# Interface swaps in a nanobody designed against FhuF

Target, the siderophore-iron reductase FhuF from Bacillaceae: MSRVSLTAEETEMLRSFRFLTERPEECELISASQLINGVGMEAFIQKYSGKIGSEDKKVLSSLLLKRYAFAAVISLFSFSVFNKRLNVSPDNVFLADGEKNGLWMPGFYFQDQDASEVIDRESEREEVAKEVFRDHVFPLIETAKKAGNISDLITWENVAIYLFWVYEVLIHQEELGHARERMEEDFRWLLKESNAALFGPYQKNPLGRFHSEKQFVAEQDSVLRVRKTCCFSYKLRGGEALRCSTCPQTCNVKQRKGVR

Starting binder, a 118-residue nanobody: QVQLQESGGGLVQAGGSLRLSCAGSGRTDFIEIMAWFRQAPGKEREFVSSINTLDGSIVYRDSVKGRFTIARDNAANAVYLQMNSLKPEDTAVYYCAARDMLDGTIYWGQGTQVTVSS

Predicted starting complex, target first:
């Protein structure tokens, strides 16, 4: 396997997902290995409650998963778009504390940022999925669930929404045209029920559960996938600007009122 | 970069209606939230309504529920605020805002004045 560096263009694309190219000197780094430890997750939530915008552990854990979804996005995007594997091991991934516009928006620092070129896509795709989900995101979800007393459904939907956005919306950008077919193949494969075990000890694919049919939403004049669970974001305090909630006001997602 | 341009403000009698428009241009693919805020003279800017472009959720400030309706035209990258049963308390400069899902950048329009006379 040849080790390769990401190109400047590839790195710039990943920066959109809060990928950090340099170790930040002024902020505290928290290894993913510490977050997949229950004591470490509890300590993180207690320490960062003010920066996350709530002291409610359920809200904090939900927000953490929304932000952390982009660690999975970074790795899967590199695999599907660049045909390169990043080292997504919890020992190699660090969360860098960050705030923008009153919102907690952490960066992701990969200590070893070298990649490997993908040669056998079928076998390597399976390995990447396991490394991203079963060996990283799933253990983190387990500690976050316990610390925040939130359900599997909330946690996985918080991750799923952004993955679905990448593979169903972002995919249509012109600069991704060269990889579009590969992205479609990888996404279909990722959602197969036969792949449920790559996400953790699941009989049903936890991402596939939220891949519901899109519905026409008259208020947006578009076809969207309506969220099934409450992410609790509406309970967050804003920064210096007036607070703005990004979730439904209730913990139950409402169905569309009209159908076309 | 995203640019936002509001229109549709004006003077209206109490009980009347106005429809505000906000046209967005630029790289709008990364916008998760489009929203309306307002600022009355001498007061802090306050949230009015928002629409989430990814999951379809809509939020209203309690004082405008049932009177205001937010809608989006995805093809035009535009958001609208239909304001009915207007009250003098609704007098403010109304701002369109859009928030980037990835880094939290908030883009603001320049605002449009709404004045509700008794």
């Amino acid at each position: 396997m040849s080790r390769v560096s990401l190109t400047a263009e590839e790195t710039e694309m990943l920066r959109s997902f809060r990928f950090l190219t340099e170790r930040p000197e002024e902020c505290e780094l928290i290894s993913a290995s510490q977050l997949i430890n229950g004591v470490g997750m509890e300590a993180f939530i207690q320490k960062y409650s003010g920066k996350i915008g709530s002291e409610d552990k359920k809200v904090l854990s939900s927000l953490l998963l929304k932000r952390y979804a982009f660690a999975a996005v970074i790795s899967l995007f590199s695999f599907s778009v660049f045909n390169k594997r990043l080292n997504v091991s919890p020992d190699n991934v660090f969360l860098a504390d960050g705030e923008k516009n009153g919102l907690w928006m952490p960066g992701f620092y990969f200590q070893d940022q070298d990649a490997s070129e993908v040669i056998d896509r079928e076998s390597e795709r399976e390995e990447v999925a396991k490394e991203v989900f079963r060996d990283h995101v799933f253990p983190l979800i387990e500690t976050a669930k316990k610390a925040g007393n939130i359900s599997d459904l909330i946690t996985w939907e918080n991750v799923a929404i952004y993955l679905f956005w990448v593979y169903e919306v972002l995919i249509h950008q012109e600069e991704l045209g060269h990889a579009r077919e590969r992205m479609e193949e990888d996404f279909r494969w990722l959602l197969k029920e036969s792949n449920a075990a790559l996400f953790g000890p699941y009989q049903k694919n936890p991402l596939g559960r939220f891949h519901s049919e899109k519905q026409f939403v008259a208020e947006q004049d578009s076809v969207l996938r309506v969220r099934k669970t409450c992410c609790f974001s509406y309970k967050l305090r804003g920064g210096e600007a007036l607070r703005c909630s990004t979730c439904p006001q209730t913990c139950n997602v409402k169905q569309r009122k009209g159908v076309r | 970069q995203v640019q936002l341009q509001e229109s549709g403000g004006g003077l209206v009698q109490a009980g009347g209606s106005l429809r505000l428009s906000c046209a967005g241009s630029g790289r709008t693919d990364f916008i998760e939230i489009m929203a309306w805020f307002r600022q009355a003279p001498g007061k802090e800017r306050e949230f009015v309504s928002s629409i989430n472009t990814l999951d379809g959720s809509i939020v209203y400030r309690d004082s405008v529920k049932g009177r205001f309706t937010i809608a989006r035209d995805n093809a035009a990258n535009a958001v609208y605020l239909q304001m009915n049963s207007l009250k003098p308390e609704d007098t403010a400069v109304y701002y369109c805002a859009a928030r980037d899902m990835l880094d939290g950048t908030i883009y603001w329009g320049q605002g449009t004045q709404v004045t509700v006379s008794s």

The site on the target combined a largely hydrophobic helical patch (Phe17, Phe70, Ile161, Tyr162, Trp165, Leu170) with polar residues such as Ser16, Arg18 and Lys66. It extended to the target loops around Asn101 and Leu242 and the stretch around Gln220. Numbering is sequential along each chain rather than by an antibody scheme.

All structures and outcomes here were computed, not measured, and real binding may differ. Each variant was made from and compared with the baseline, the best design up to that point.

## F30V

Binder Phe30, in CDR1, lay against target Trp165 and Leu170. The F30V variant was predicted to bind better and became the baseline.

Val30 only grazed target Trp165, but the binder shifted: its Glu32 settled against target Tyr162, and its Arg99 hydrogen-bonded to the backbone of target Glu240. The gain may have come from this repositioning.

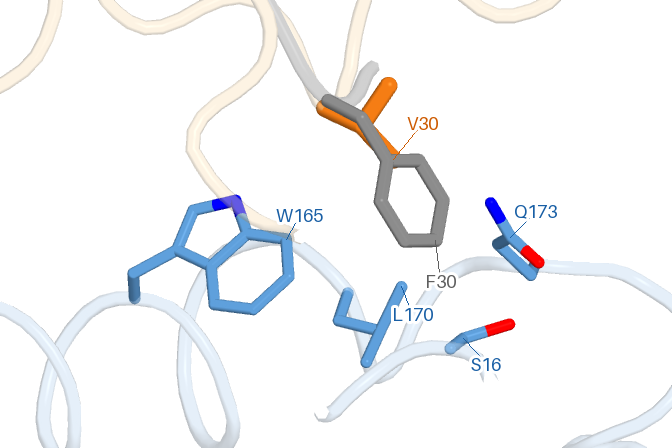
F30V beside target Ser16, Trp165, Leu170 and Gln173, with the old side chain gray, the new one orange and target residues blue. In every panel, a dashed line is a polar contact in that particular model; the text follows the consensus of the predictions, so the two can differ.

## V30W

Binder Val30, in light contact with target Trp165, became tryptophan. Modelled against the target, V30W showed a loss in affinity and was dropped.

Trp30 reached target Ser16, Phe17, Trp165 and Leu170, but both contacts just gained by binder Glu32 and Arg99 disappeared. In this background, the large ring apparently cost more elsewhere than it supplied locally.

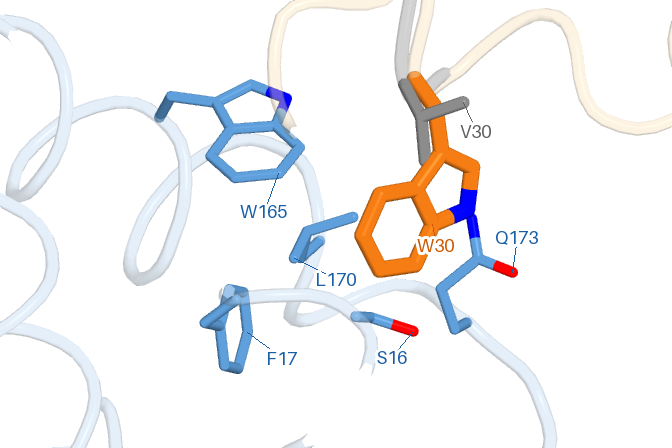
V30W with target Ser16, Phe17, Trp165 and Leu170.

## D29L+M101W

Binder Asp29 hydrogen-bonded to target Gln173 and, through its backbone, Trp165. Binder Met101, in CDR3, rested on target Tyr162 and Trp165. With D29L+M101W, the binder was expected to hold the target far less firmly, so the baseline stood.

No reliable pose emerged. A lost polar bond or crowding by tryptophan could have been responsible, but neither swap was tried alone.

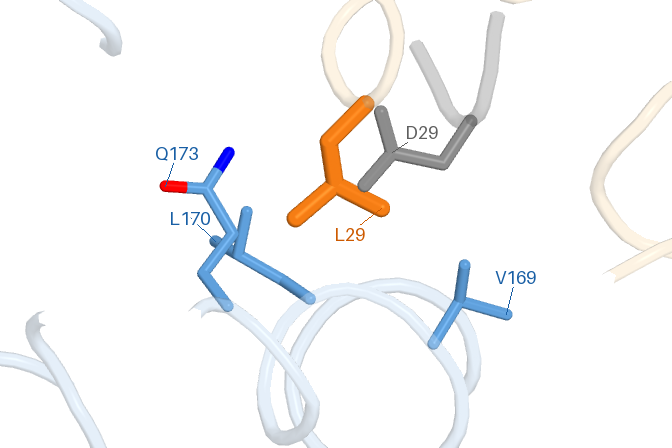
D29L near target Val169, Leu170 and Gln173.

## I33Y+I51E+L102Y

Binder Ile33 touched target Glu240, and binder Ile51 touched target Gln220. Binder Leu102 nestled among target Ser16, Phe17, Phe70 and Trp165, with a backbone hydrogen bond to Arg18. The prediction flagged I33Y+I51E+L102Y for a large affinity loss, and it was discarded.

The binder could not be placed with confidence. Tyrosine may have been too large at position 102, or a charge unwelcome at 51.

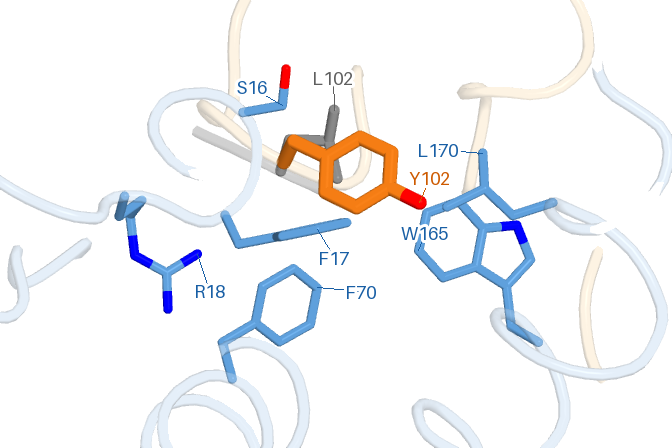
L102Y, laid onto the baseline's pose, among target Ser16, Phe17, Arg18, Phe70 and Trp165.

## D29A+V30W+L102T

Binder Asp29, Val30 and Leu102 all met target Trp165, and the aspartate also bonded to target Gln173. Together, D29A+V30W+L102T boosted predicted affinity, and all three swaps were carried forward.

Ala29 kept only the backbone bond, while Trp30 covered target Trp165, Leu170 and Gln173. Thr102 retained most of leucine's contacts and added a hydrogen bond to the backbone of target Ser16. Binder Arg27 also bonded to that serine, though binder Arg99 lost its bond to target Glu240. Since V30W alone had hurt, smaller neighbours may have helped accommodate the ring.

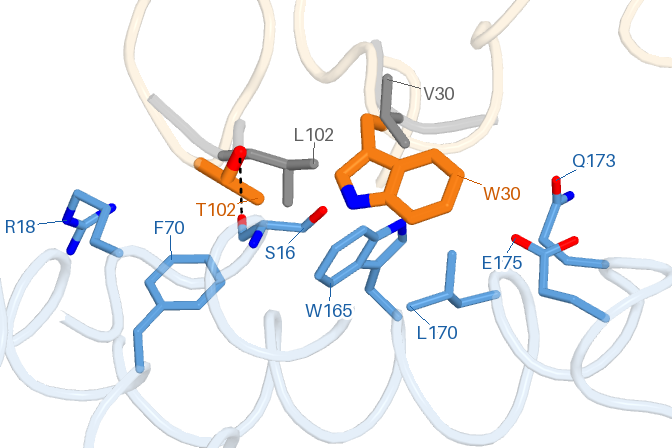
L102T and V30W with target Ser16, Arg18, Phe70, Trp165, Leu170 and Gln173.

## E32R+D55S+T102I

Binder Glu32 formed a salt bridge with target Lys66 and a hydrogen bond with Tyr162. Binder Asp55 leaned on target Arg227, and binder Thr102 bonded to target Ser16. The E32R+D55S+T102I variant was predicted to bind far worse and was set aside.

It gave no trustworthy pose. Placing a positive charge beside target Lys66 was a plausible cause, although the threonine hydroxyl and aspartate charge were removed too.

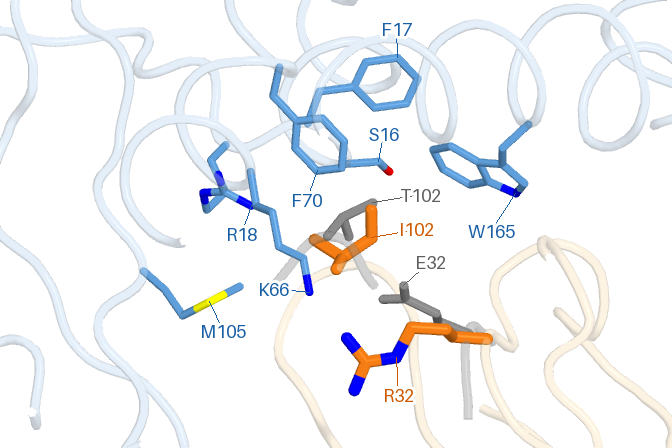
T102I and E32R with target Ser16, Arg18, Lys66, Phe70 and Trp165.

## L54W

Binder Leu54, in CDR2, sat against target Ile161, Tyr162 and Trp165. The computed result for L54W was a loss in affinity, so leucine stayed.

Trp54 reached target Phe164 and Val169 but left Tyr162, which also lost its hydrogen bond from binder Glu32. The extra bulk probably disturbed the fit around that tyrosine.

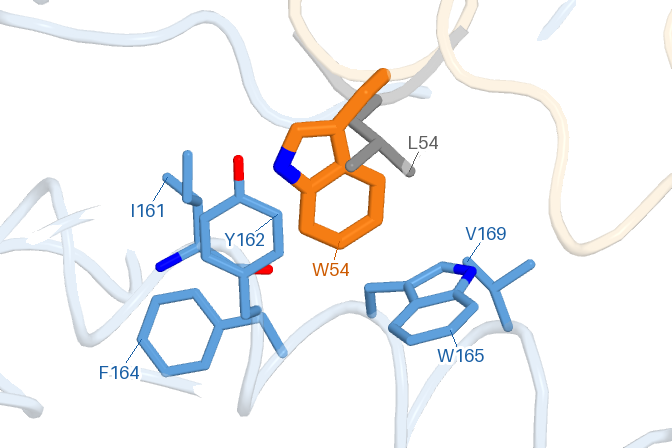
L54W against target Ile161, Tyr162, Phe164, Trp165 and Val169.

## T53V+I58T

In the binder's CDR2, Thr53 had no lasting target contact, and Ile58 rested on target Glu219. With T53V+I58T, the modelled binder held the target more firmly and became the baseline.

Val53 still had no steady partner, and Thr58 merely brushed target Asn252. The pose moved, bringing binder Ile33 onto target Glu240 and binder Ala35 onto target Leu242, while binder Arg72 left target Glu219 and Gln220. Better seating on the loop may explain the gain, even though binder Glu32 now lay near the like charge of target Glu240.

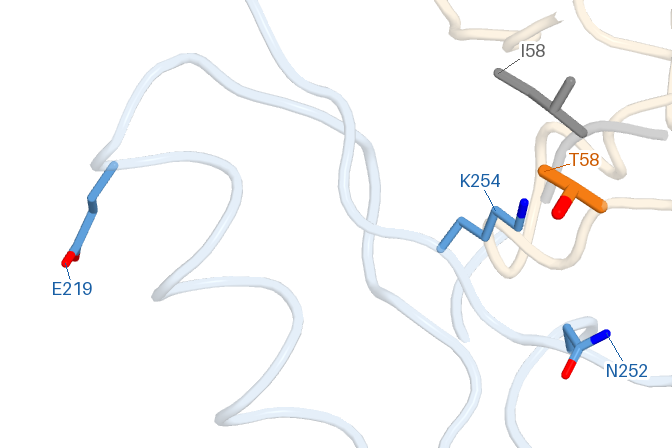
I58T near target Glu219, Asn252 and Lys254.

## R99K

Binder Arg99 lay along target Leu103 and Leu242 and hydrogen-bonded to the backbone of target Gly239 and Glu240. R99K was flagged for a predicted affinity loss and was not kept.

Lysine preserved the charge and leucine contacts but lost the hydrogen bonds. This suggested that arginine's branched, hydrogen-donating tip mattered beyond its charge.

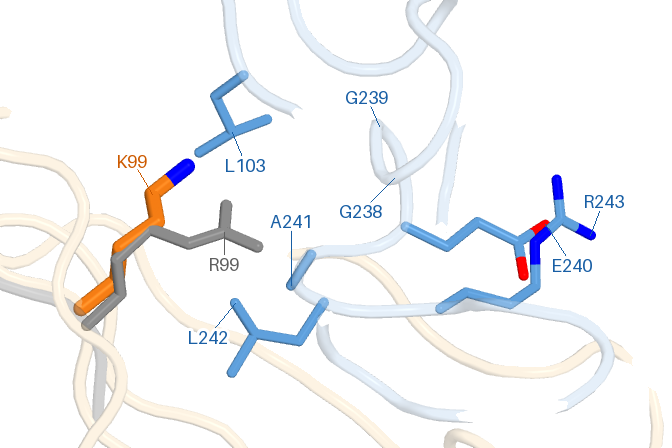
R99K with target Leu103, Gly239, Glu240 and Leu242.

## V59Y

Binder Val59, in CDR2, touched target Gln249. The V59Y swap left predicted affinity about the same, and the baseline kept valine.

The pose shifted, and Tyr59 found no consistent partner, so the original contact probably contributed little.

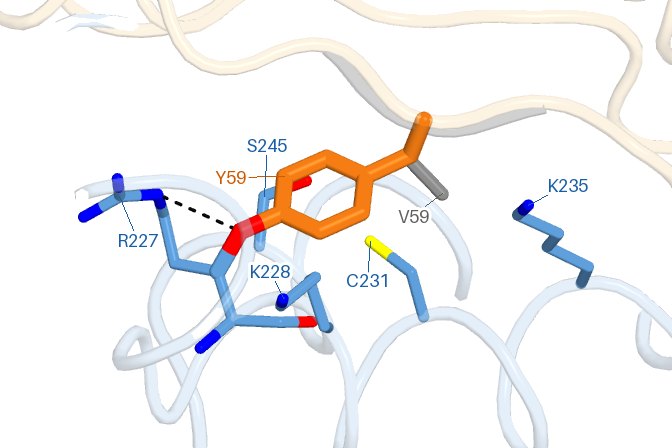
V59Y, with the old binder laid onto the new pose, near target Arg227, Lys228, Cys231, Lys235 and Ser245.

## S50D+L54S

Binder Ser50 skimmed target Ala241, while binder Leu54 pressed on target Tyr162 and Trp165. The S50D+L54S variant was expected to bind far worse and was rejected.

Asp50 made no stable contact, and Ser54 left the aromatic patch, barely reaching target Leu224 and Arg225. The displaced binder also lost packing from Ile33 and Ala35. Removing leucine's hydrophobic surface likely hurt, though the new charge may have contributed.

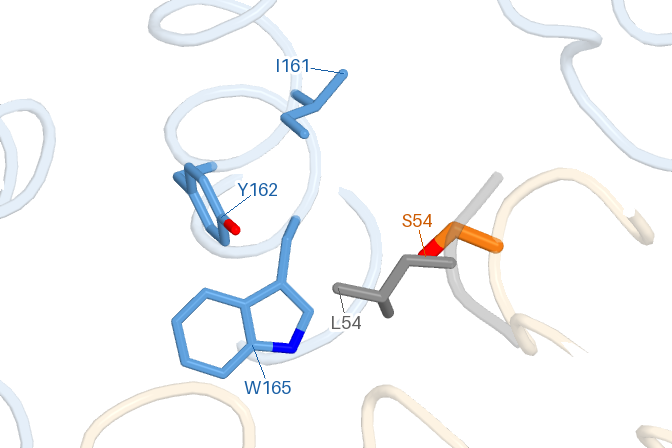
L54S beside target Ile161, Tyr162 and Trp165.

## L54F+R99F+D103E

Binder Leu54 met target Tyr162 and Trp165, binder Arg99 bonded to target Gly239 and Glu240, and binder Asp103 grazed target Lys100, Asn101 and Met105. Modelled against the target, L54F+R99F+D103E lost affinity, leaving the baseline unchanged.

Both phenylalanines kept hydrophobic contacts in a shifted pose, and Glu103 remained loosely engaged. Phe99 could not make arginine's hydrogen bonds, consistent with R99K, but its share of the loss was not isolated.

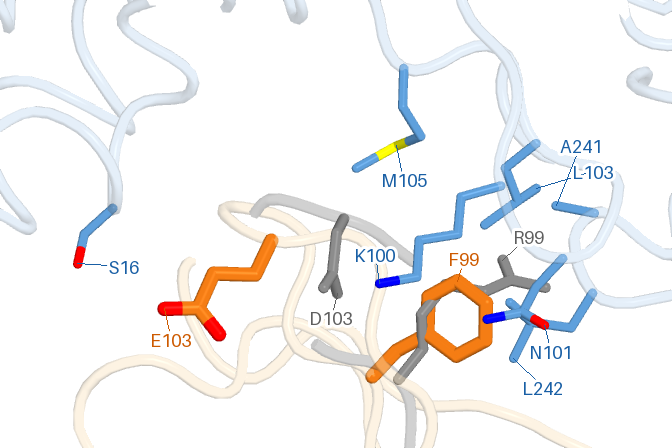
R99F and D103E with target Lys100, Asn101, Leu103, Met105 and Leu242.

## I33Y+D103Y

Binder Ile33 lay against target Glu240 and Leu242, while binder Asp103 had only glancing contact with the target's Asn101 loop. With I33Y+D103Y, the binder was predicted to hold the target more firmly, and both swaps entered the baseline.

Tyr33 hydrogen-bonded to target Glu240 and touched Ala241. Tyr103 rested on target Lys100 and made a backbone bond to Asn101, replacing one from binder Gly104. The pose also moved, adding framework contacts from binder Phe37 and Phe47. Either ring may have improved the fit to these loops, and I33Y's earlier setback probably reflected its companion swaps or background.

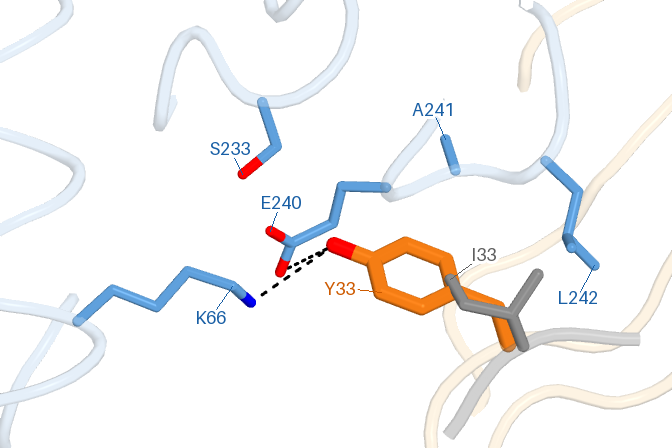
I33Y with target Lys66, Ser233, Glu240, Ala241 and Leu242.

## W30Y+T102V

Binder Trp30 covered target Ser16, Phe17, Trp165 and Leu170, and binder Thr102 bonded to the backbone of target Ser16. The prediction flagged W30Y+T102V as roughly neutral for affinity, so the baseline stood.

Tyr30 kept all but the Phe17 contact. Val102 lost the hydroxyl bond but retained its backbone bond to target Arg18. Either the lost contacts mattered little, or a new bond between binder Thr58 and target Asn252 compensated.

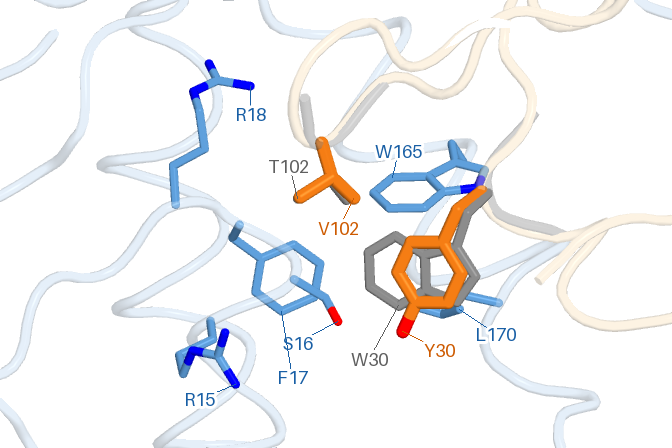
W30Y and T102V with target Ser16, Phe17, Arg18, Trp165 and Leu170.

## The final design

The best design came from the I33Y+D103Y step. Relative to the start it carried D29A+F30W+I33Y+T53V+I58T+L102T+D103Y, and it was predicted to bind far better, with a confidently modelled interface.

Final sequence: QVQLQESGGGLVQAGGSLRLSCAGSGRTAWIEYMAWFRQAPGKEREFVSSINVLDGSTVYRDSVKGRFTIARDNAANAVYLQMNSLKPEDTAVYYCAARDMTYGTIYWGQGTQVTVSS

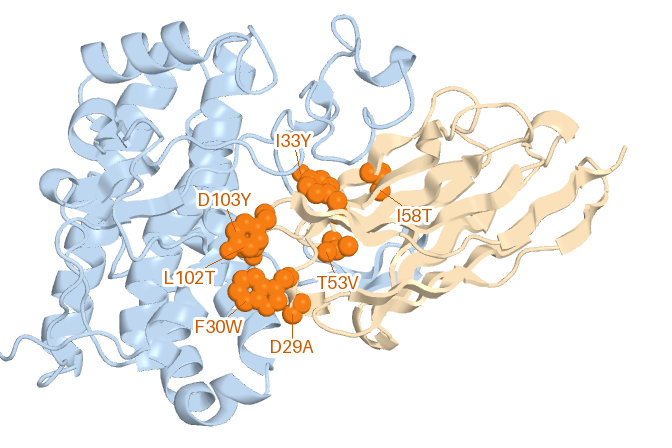
The final complex, with the target pale blue, the binder pale orange and side chains that differ from the start as orange spheres.

## What this target wants

The predictions favored hydrophobic cover around target Trp165, supplied by binder Leu54, Met101 and an aromatic residue at 30. Leucine outperformed tryptophan at 54, and Trp30 was part of a gain only alongside smaller residues at 29 and 102. Compact threonine or valine suited position 102, whose backbone bonded to target Arg18.

The favored polar anchors were binder Glu32, facing target Lys66 and Tyr162, and binder Arg99, bonding to the backbone of target Gly239 and Glu240. Only the arginine was tested alone. Tyrosines at binder positions 33 and 103 were favored as a pair against the target's loops, as were Val53 and Thr58, apparently through their effect on the pose.

The predictions argued against replacing Arg99 or enlarging Leu54. The largest losses came from combinations that included charge reversal at binder position 32, new acids at 50 or 51, serine at 54, or extra bulk at 101 or 102. More contact at one position was not enough when it came at the expense of anchors elsewhere.